The target is a cupin domain-containing protein from Nocardioides, possibly one domain of a longer chain. Its binding site spans several β-strands and their adjoining loops, and the binder is a nanobody (VHH). All structures and binding outcomes here are computed predictions, not experimental measurements.

Target sequence: MSAKEDGRVDLTRVAAELVGDLGNHASGRTARTIVHGSGLRTVVMALDTGRELADHKAPGPAVLQVLRGELELRWEGEVAVLREGELIPIPDAIHAVHAQTRCAFMLSVALPSA

Starting nanobody, numbered sequentially rather than by an antibody scheme: QVQLVESGGGLVQAGGSLRLSCAASGFTFRIIKTHWYRQAPGKEREWVAAISSSGGTTHYADSVKGRFTISRDNAKNTVYLQMNSLKPEDTAVYYCNVFEKRSEFYARHYWGQGTQVTVSA

Here is the predicted structure of the unmutated complex.
Amino acid sequence: MSAKEDGRVDLTRVAAELVGDLGNHASGRTARTIVHGSGLRTVVMALDTGRELADHKAPGPAVLQVLRGELELRWEGEVAVLREGELIPIPDAIHAVHAQTRCAFMLSVALPSA
Amino acid sequence: QVQLVESGGGLVQAGGSLRLSCAASGFTFRIIKTHWYRQAPGKEREWVAAISSSGGTTHYADSVKGRFTISRDNAKNTVYLQMNSLKPEDTAVYYCNVFEKRSEFYARHYWGQGTQVTVSA
């Protein structure tokens, strides 16, 4: 558990823990919700080398921030190659993530009002 | 017009070898990365290997490490997948996926039509 009593989260440690746990999951994926608010959701995910998050579309404006390793964000014939420390707005399109190395990334999504 | 042509597939006995080629033509900008994927009937497409444009950085799926080697001939604009110690579970259509540089952070990617590899017991 990386959450502090005041709600702080050490993202470097979360990323390391999720990457370190990949071998315990047959899917080659681990995830942890960091922020679960009414208007914002933030999740850290890790993927083993070559694993992918299949095509889907974000329910609202979103950003992807790489915490460890290298990954590819793909959509509609386009690809962005991203490394640790880089952030990209997720396109308003069906997209997929491919892990070029063992990686961890944070997804932050603005949620629409109901 | 961009073209990607995979070749080198065929029928081979378990323990045998094949070399696949992915020949690229018609690209306006530099190719910066090539992946090999494979897909068996009724299964999701599986990533196999990747190579950077310089050929200095390669990556492999665990299922093929030590048996497959990806390589590149820049003069021919061709990427190869040398497949040794083949197993029946390697049976699939193999596809190349090529990244053409568009900017500092973005590329376009293209798929070939695939080449069949069949490994008999």

The site combines charged and nonpolar surfaces. Target Glu70 and Glu72 form salt bridges with binder Lys33, while target Arg74 hydrogen-bonds to binder His35, Tyr37 and Asn97. The nanobody's CDR3 loop lies along target Trp75 to Val81, making both side-chain contacts and backbone hydrogen bonds.

## Candidate 1: Y106H/A107M

In CDR3, Tyr106 rests against target Trp75, Ala80 and Ile88, and Ala107 shares a backbone hydrogen bond with target Val79. Prediction places Y106H/A107M far below the working design, here the starting sequence. No reliable complex emerges, and the effects of the two mutations cannot be separated.

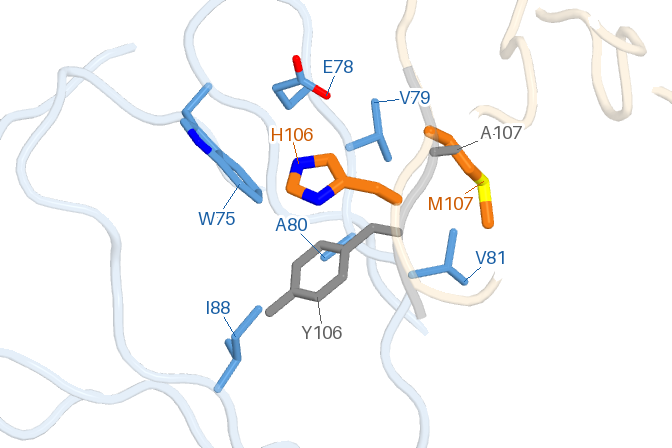
Y106H/A107M near target Trp75, Val79, Ala80 and Ile88, with old side chains gray, new ones orange and target residues blue. Only one of the repeated predictions is pictured each time, with dashes for its possible hydrogen bonds; a bond that most other predictions lack is treated as absent in the text.

## Candidate 2: F105D

Phe105 in CDR3 only grazes target Val79, Ala80 and Val81. The predicted effect of F105D is a severe impairment. The model cannot place the binder with confidence. A negative charge may be unwelcome at this acid-rich site, or the ring may help shape the loop.

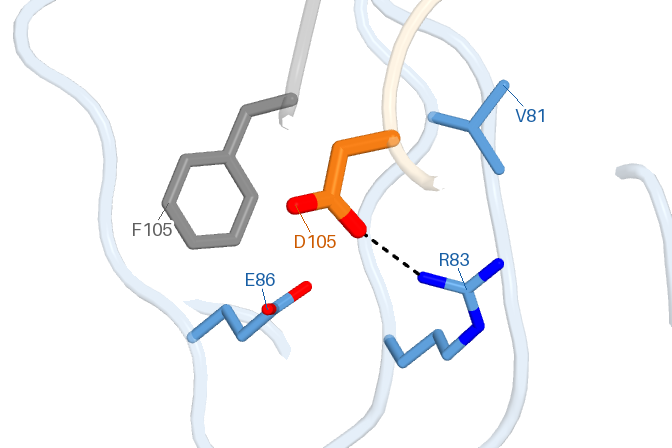
F105D with target Val81, Arg83 and Glu86.

## Candidate 3: H35S/Y106T

His35 in CDR1 hydrogen-bonds to target Glu72 and Arg74 and touches His98, while binder Tyr106 meets target Trp75, Ala80 and Ile88. Upon H35S/Y106T, the complex is predicted to form far less readily. Its geometry is uncertain. Serine may be too short to reach the histidine's partners, although Y106T could also contribute.

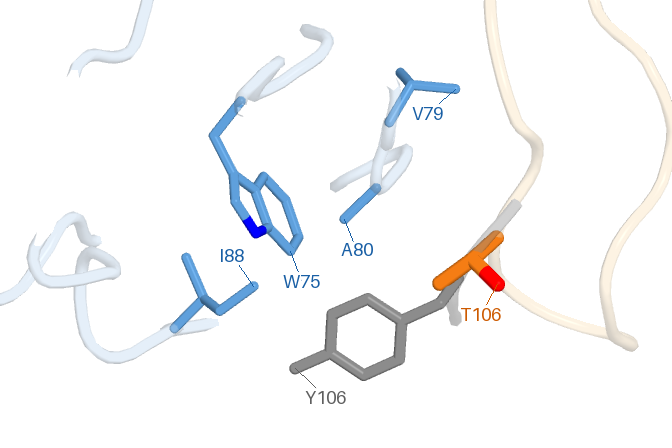
Y106T with target Trp75, Val79, Ala80 and Ile88.

## Candidate 4: F99Y

Phe99 in CDR3 lies against target Glu72, Arg74, Val79 and Val81. F99Y, which adds only a hydroxyl, pushes predicted binding sharply downward. No dependable binding mode remains, perhaps because the space around the ring cannot accommodate an extra polar group.

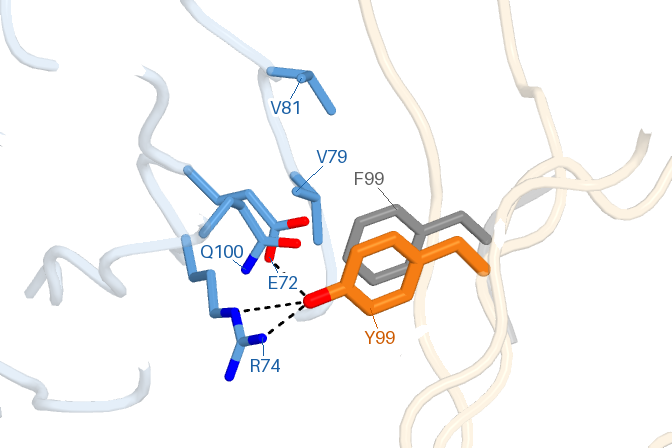
F99Y among target Glu72, Arg74, Val79 and Val81.

## Candidate 5: F99T

F99T replaces the same ring, which covers target Val79 and Val81, with a small, branched, polar side chain. Should it be adopted, the target is expected to be held much more weakly. The new contacts cannot be assigned, but threonine probably supplies too little nonpolar surface.

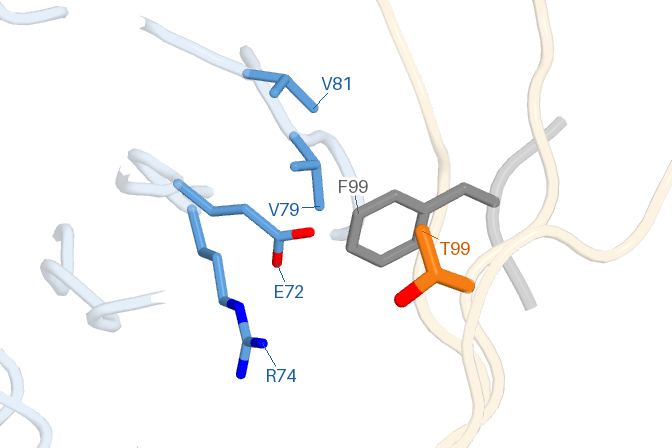
F99T among target Glu72, Arg74, Val79 and Val81.

## Candidate 6: Y106V

Y106V exchanges the CDR3 tyrosine beside target Trp75, Ala80 and Ile88 for a compact aliphatic residue. In this variant, predicted recognition of the target is improved over the working design. Val106 keeps the contact with target Trp75 and meets Glu78 in place of Ala80 and Ile88. A smaller nonpolar group may let the loop settle more comfortably along the strand. Y106V is carried forward.

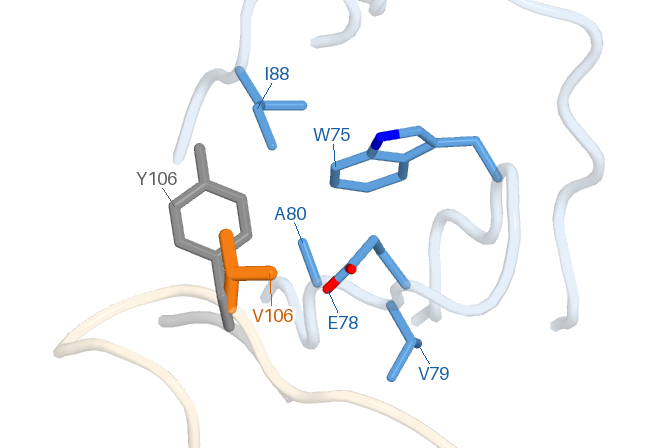
Y106V beside target Trp75, Glu78, Ala80 and Ile88.

## Candidate 7: H59W

His59 in CDR2 leans on Gln100 in a target loop. Modelling places H59W above the working design. Trp59 touches the same glutamine, so the gain plausibly comes from a broader ring covering it more fully. The working design now carries H59W/Y106V.

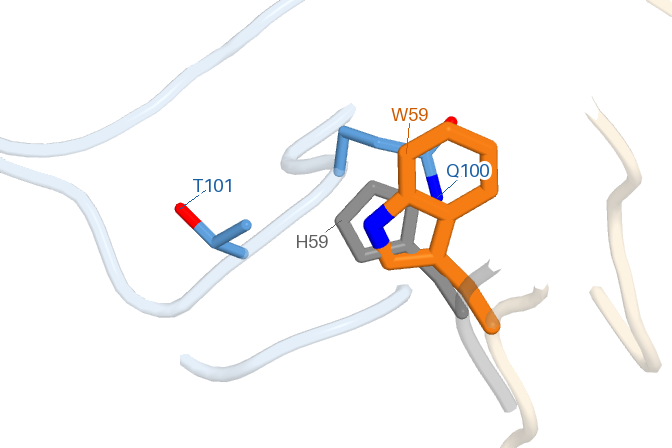
H59W beside target Gln100 and Thr101.

## Candidate 8: F105D

F105D returns on the updated working design, where Phe105 still only brushes target Val79, Ala80 and Val81. The computed result is a large impairment. Again no credible complex forms, so the mutations at binder positions 59 and 106 do not make aspartate acceptable here.

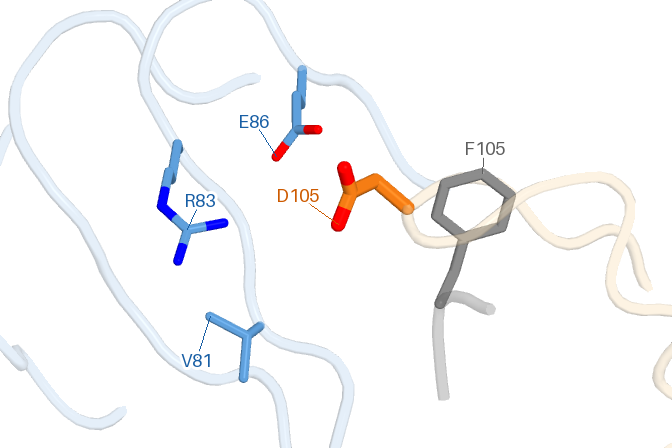
F105D near target Val81, Arg83 and Glu86.

## Candidate 9: F105P

F105P replaces that lightly contacting ring with proline, which is uncharged and restricts the backbone. Upon this mutation, the modelled complex forms far less readily. The binder has no well-defined placement. Because aspartate and proline both fare badly, charge cannot be the whole explanation. Phe105 may support the conformation of CDR3, a role its sparse target contacts would not reveal.

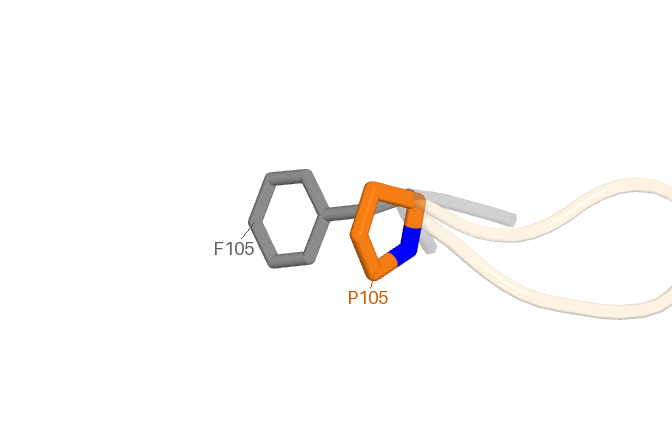
F105P, with no target residue close enough to be drawn.

## Candidate 10: T57I/S103T

Neither Thr57 in CDR2 nor Ser103 in CDR3 makes a persistent contact with the target. Together, T57I/S103T push predicted binding downward. The new residues also make no lasting contact, so the interface does not explain the decline.

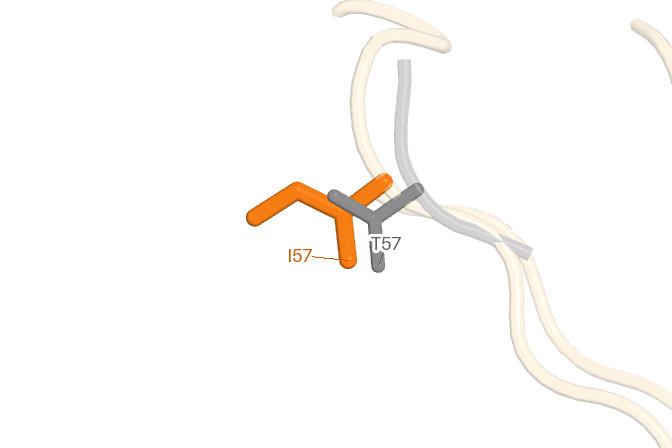
T57I, with no target residue within drawing range.

## Candidate 11: F105D/V106I

These mutations alter neighbors in CDR3: Phe105 skims target Val79 to Val81, and Val106 currently rests on target Glu78. Should F105D/V106I be adopted, a much weaker hold on the target is expected. No trustworthy arrangement is found. F105D is similarly damaging alone, so the result says little about isoleucine at position 106.

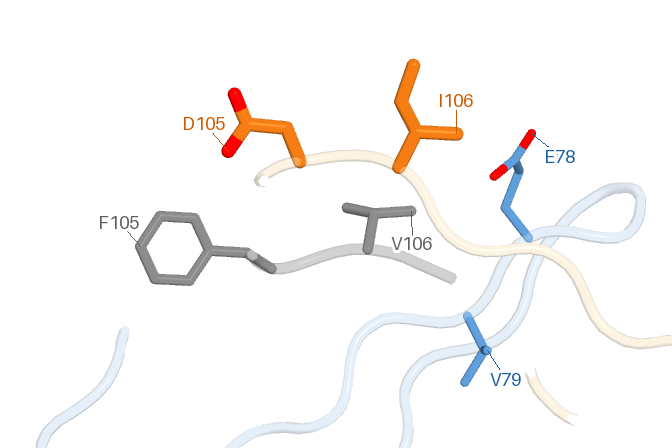
F105D/V106I laid onto the earlier design's pose, beside target Glu78 and Val79.

## Candidate 12: F99L

F99L keeps position 99 nonpolar but removes the ring that meets target Glu72, Arg74, Val79 and Val81. In this variant, predicted recognition is poorer than in the working design. Leu99 reaches only target Val79, and binder Arg108 loses its salt bridge to target Glu78. The penalty is milder than those seen earlier with tyrosine or threonine, suggesting that a fully nonpolar residue preserves part of the ring's function.

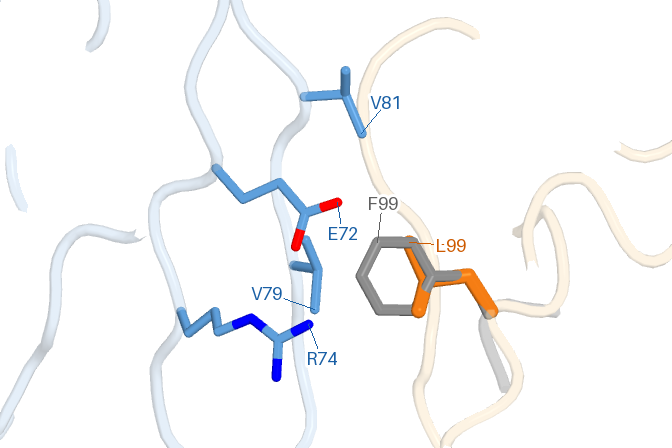
F99L among target Glu72, Arg74, Val79 and Val81.

## Candidate 13: N97S/F99W

Asn97 in CDR3 hydrogen-bonds to target Arg74, which binder Phe99 also touches along with Glu72, Val79 and Val81. Prediction places N97S/F99W far below the working design. The complex is too uncertain to interpret. Tryptophan may be too bulky, and serine may fall short of the arginine, but neither mutation is tested alone.

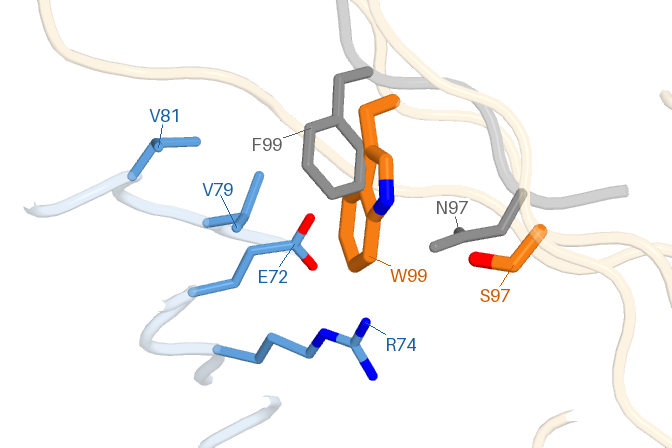
N97S/F99W with target Glu72, Arg74, Val79 and Val81.

## Candidate 14: H35L/R102G

In the working design, His35 hydrogen-bonds to target Glu72 and lies against His98, whereas Arg102 in CDR3 has no consistent target partner. H35L/R102G is predicted to impair binding severely. No reliable binding mode appears. Leucine cannot make the histidine's hydrogen bond and glycine may loosen CDR3, so either could be responsible.

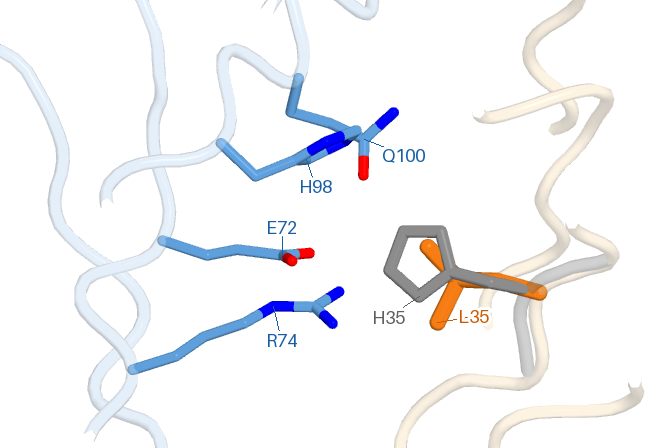
H35L laid onto the earlier design's pose, near target Glu72, Arg74, His98 and Gln100.

## Candidate 15: W59N

W59N substitutes a small amide for the CDR2 indole resting on target Gln100. Upon this mutation, the complex is expected to form far less readily. Asn59 does hydrogen-bond to the backbone of target Gln100, but this apparently cannot replace the aromatic contact. The advantage of tryptophan over both histidine and asparagine suggests that a broad surface matters most here.

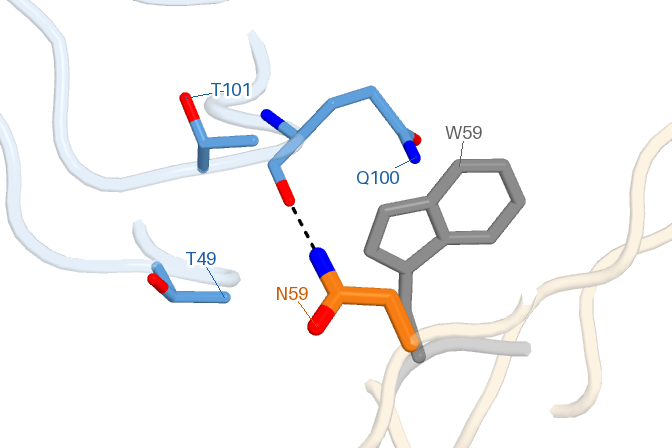
W59N with target Thr49, Gln100 and Thr101.

## Candidate 16: F99L/H109S

Phe99 contacts target Glu72, Arg74, Val79 and Val81. His109, also in CDR3, shares a backbone hydrogen bond with target Gly77 and lies across Gly77, Glu78 and Val79. F99L/H109S pushes predicted binding upward, and both mutations are retained.

Leu99 touches only target Val79, and Ser109 keeps the backbone bond while giving up the other contacts. The gain comes even though binder Asn97 loses its hydrogen bond to target Arg74 and binder Asp62 approaches the like-charged target Asp48.

Since F99L alone is unfavorable in the same background, H109S accounts for the reversal, although its effect alongside Phe99 is unknown. A smaller residue at 109 may let the leucine-bearing loop seat better. Consistent with this, the salt bridge from binder Arg108 to target Glu78, lost with F99L alone, is present.

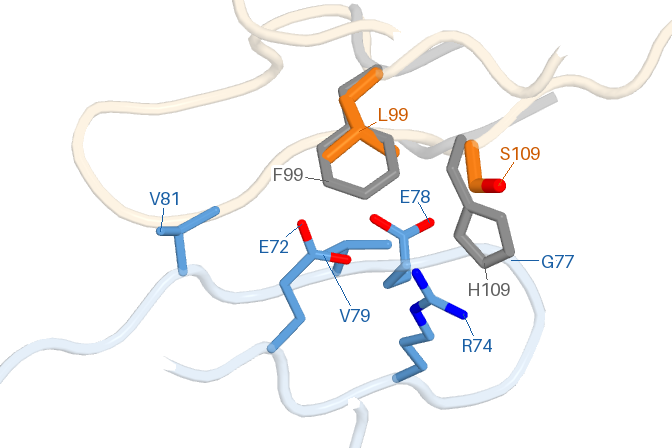
F99L/H109S with target Glu72, Arg74, Gly77, Glu78, Val79 and Val81.

## Final design and target preferences

The best design overall carries H59W/F99L/Y106V/H109S. It is predicted to bind far better than the starting nanobody, and its interface is modelled with confidence.

Final sequence: QVQLVESGGGLVQAGGSLRLSCAASGFTFRIIKTHWYRQAPGKEREWVAAISSSGGTTWYADSVKGRFTISRDNAKNTVYLQMNSLKPEDTAVYYCNVLEKRSEFVARSYWGQGTQVTVSA

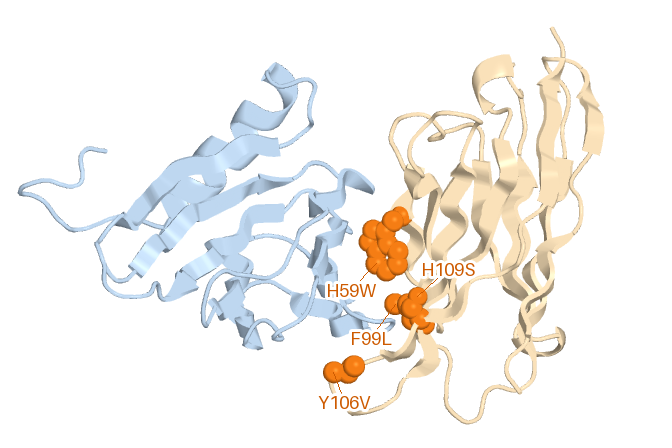
The whole final complex, with the target pale blue, the binder pale orange and side chains that differ from the start as orange spheres.

The predictions favor a binder that meets the target's charged strands with a polar network. Binder Lys33 pairs with target Glu70 and Glu72, and binder His35 bonds to Glu72. From the framework, Tyr37 bonds to target Glu52, Arg74 and His98, Arg45 pairs with target Glu52, and Trp47 covers target Thr49, Gly50 and His98. Of these binder residues only His35 is varied, and never alone, so their importance is inferred mainly from the modelled structure.

CDR3 follows the target backbone, with binder positions 107 and 109 bonding to target Val79 and Gly77, and binder Arg108 pairing with target Glu78. The favored binder side chains are a large aromatic at 59, a compact nonpolar valine at 106 and phenylalanine at 105. Position 99 prefers a medium-sized hydrophobic residue: phenylalanine when 109 is histidine or, better, leucine with serine at 109.

The predictions disfavor hydroxyl-bearing residues at 99, a small amide at 59, and aspartate or proline at 105, however slight that position's contact with the target appears.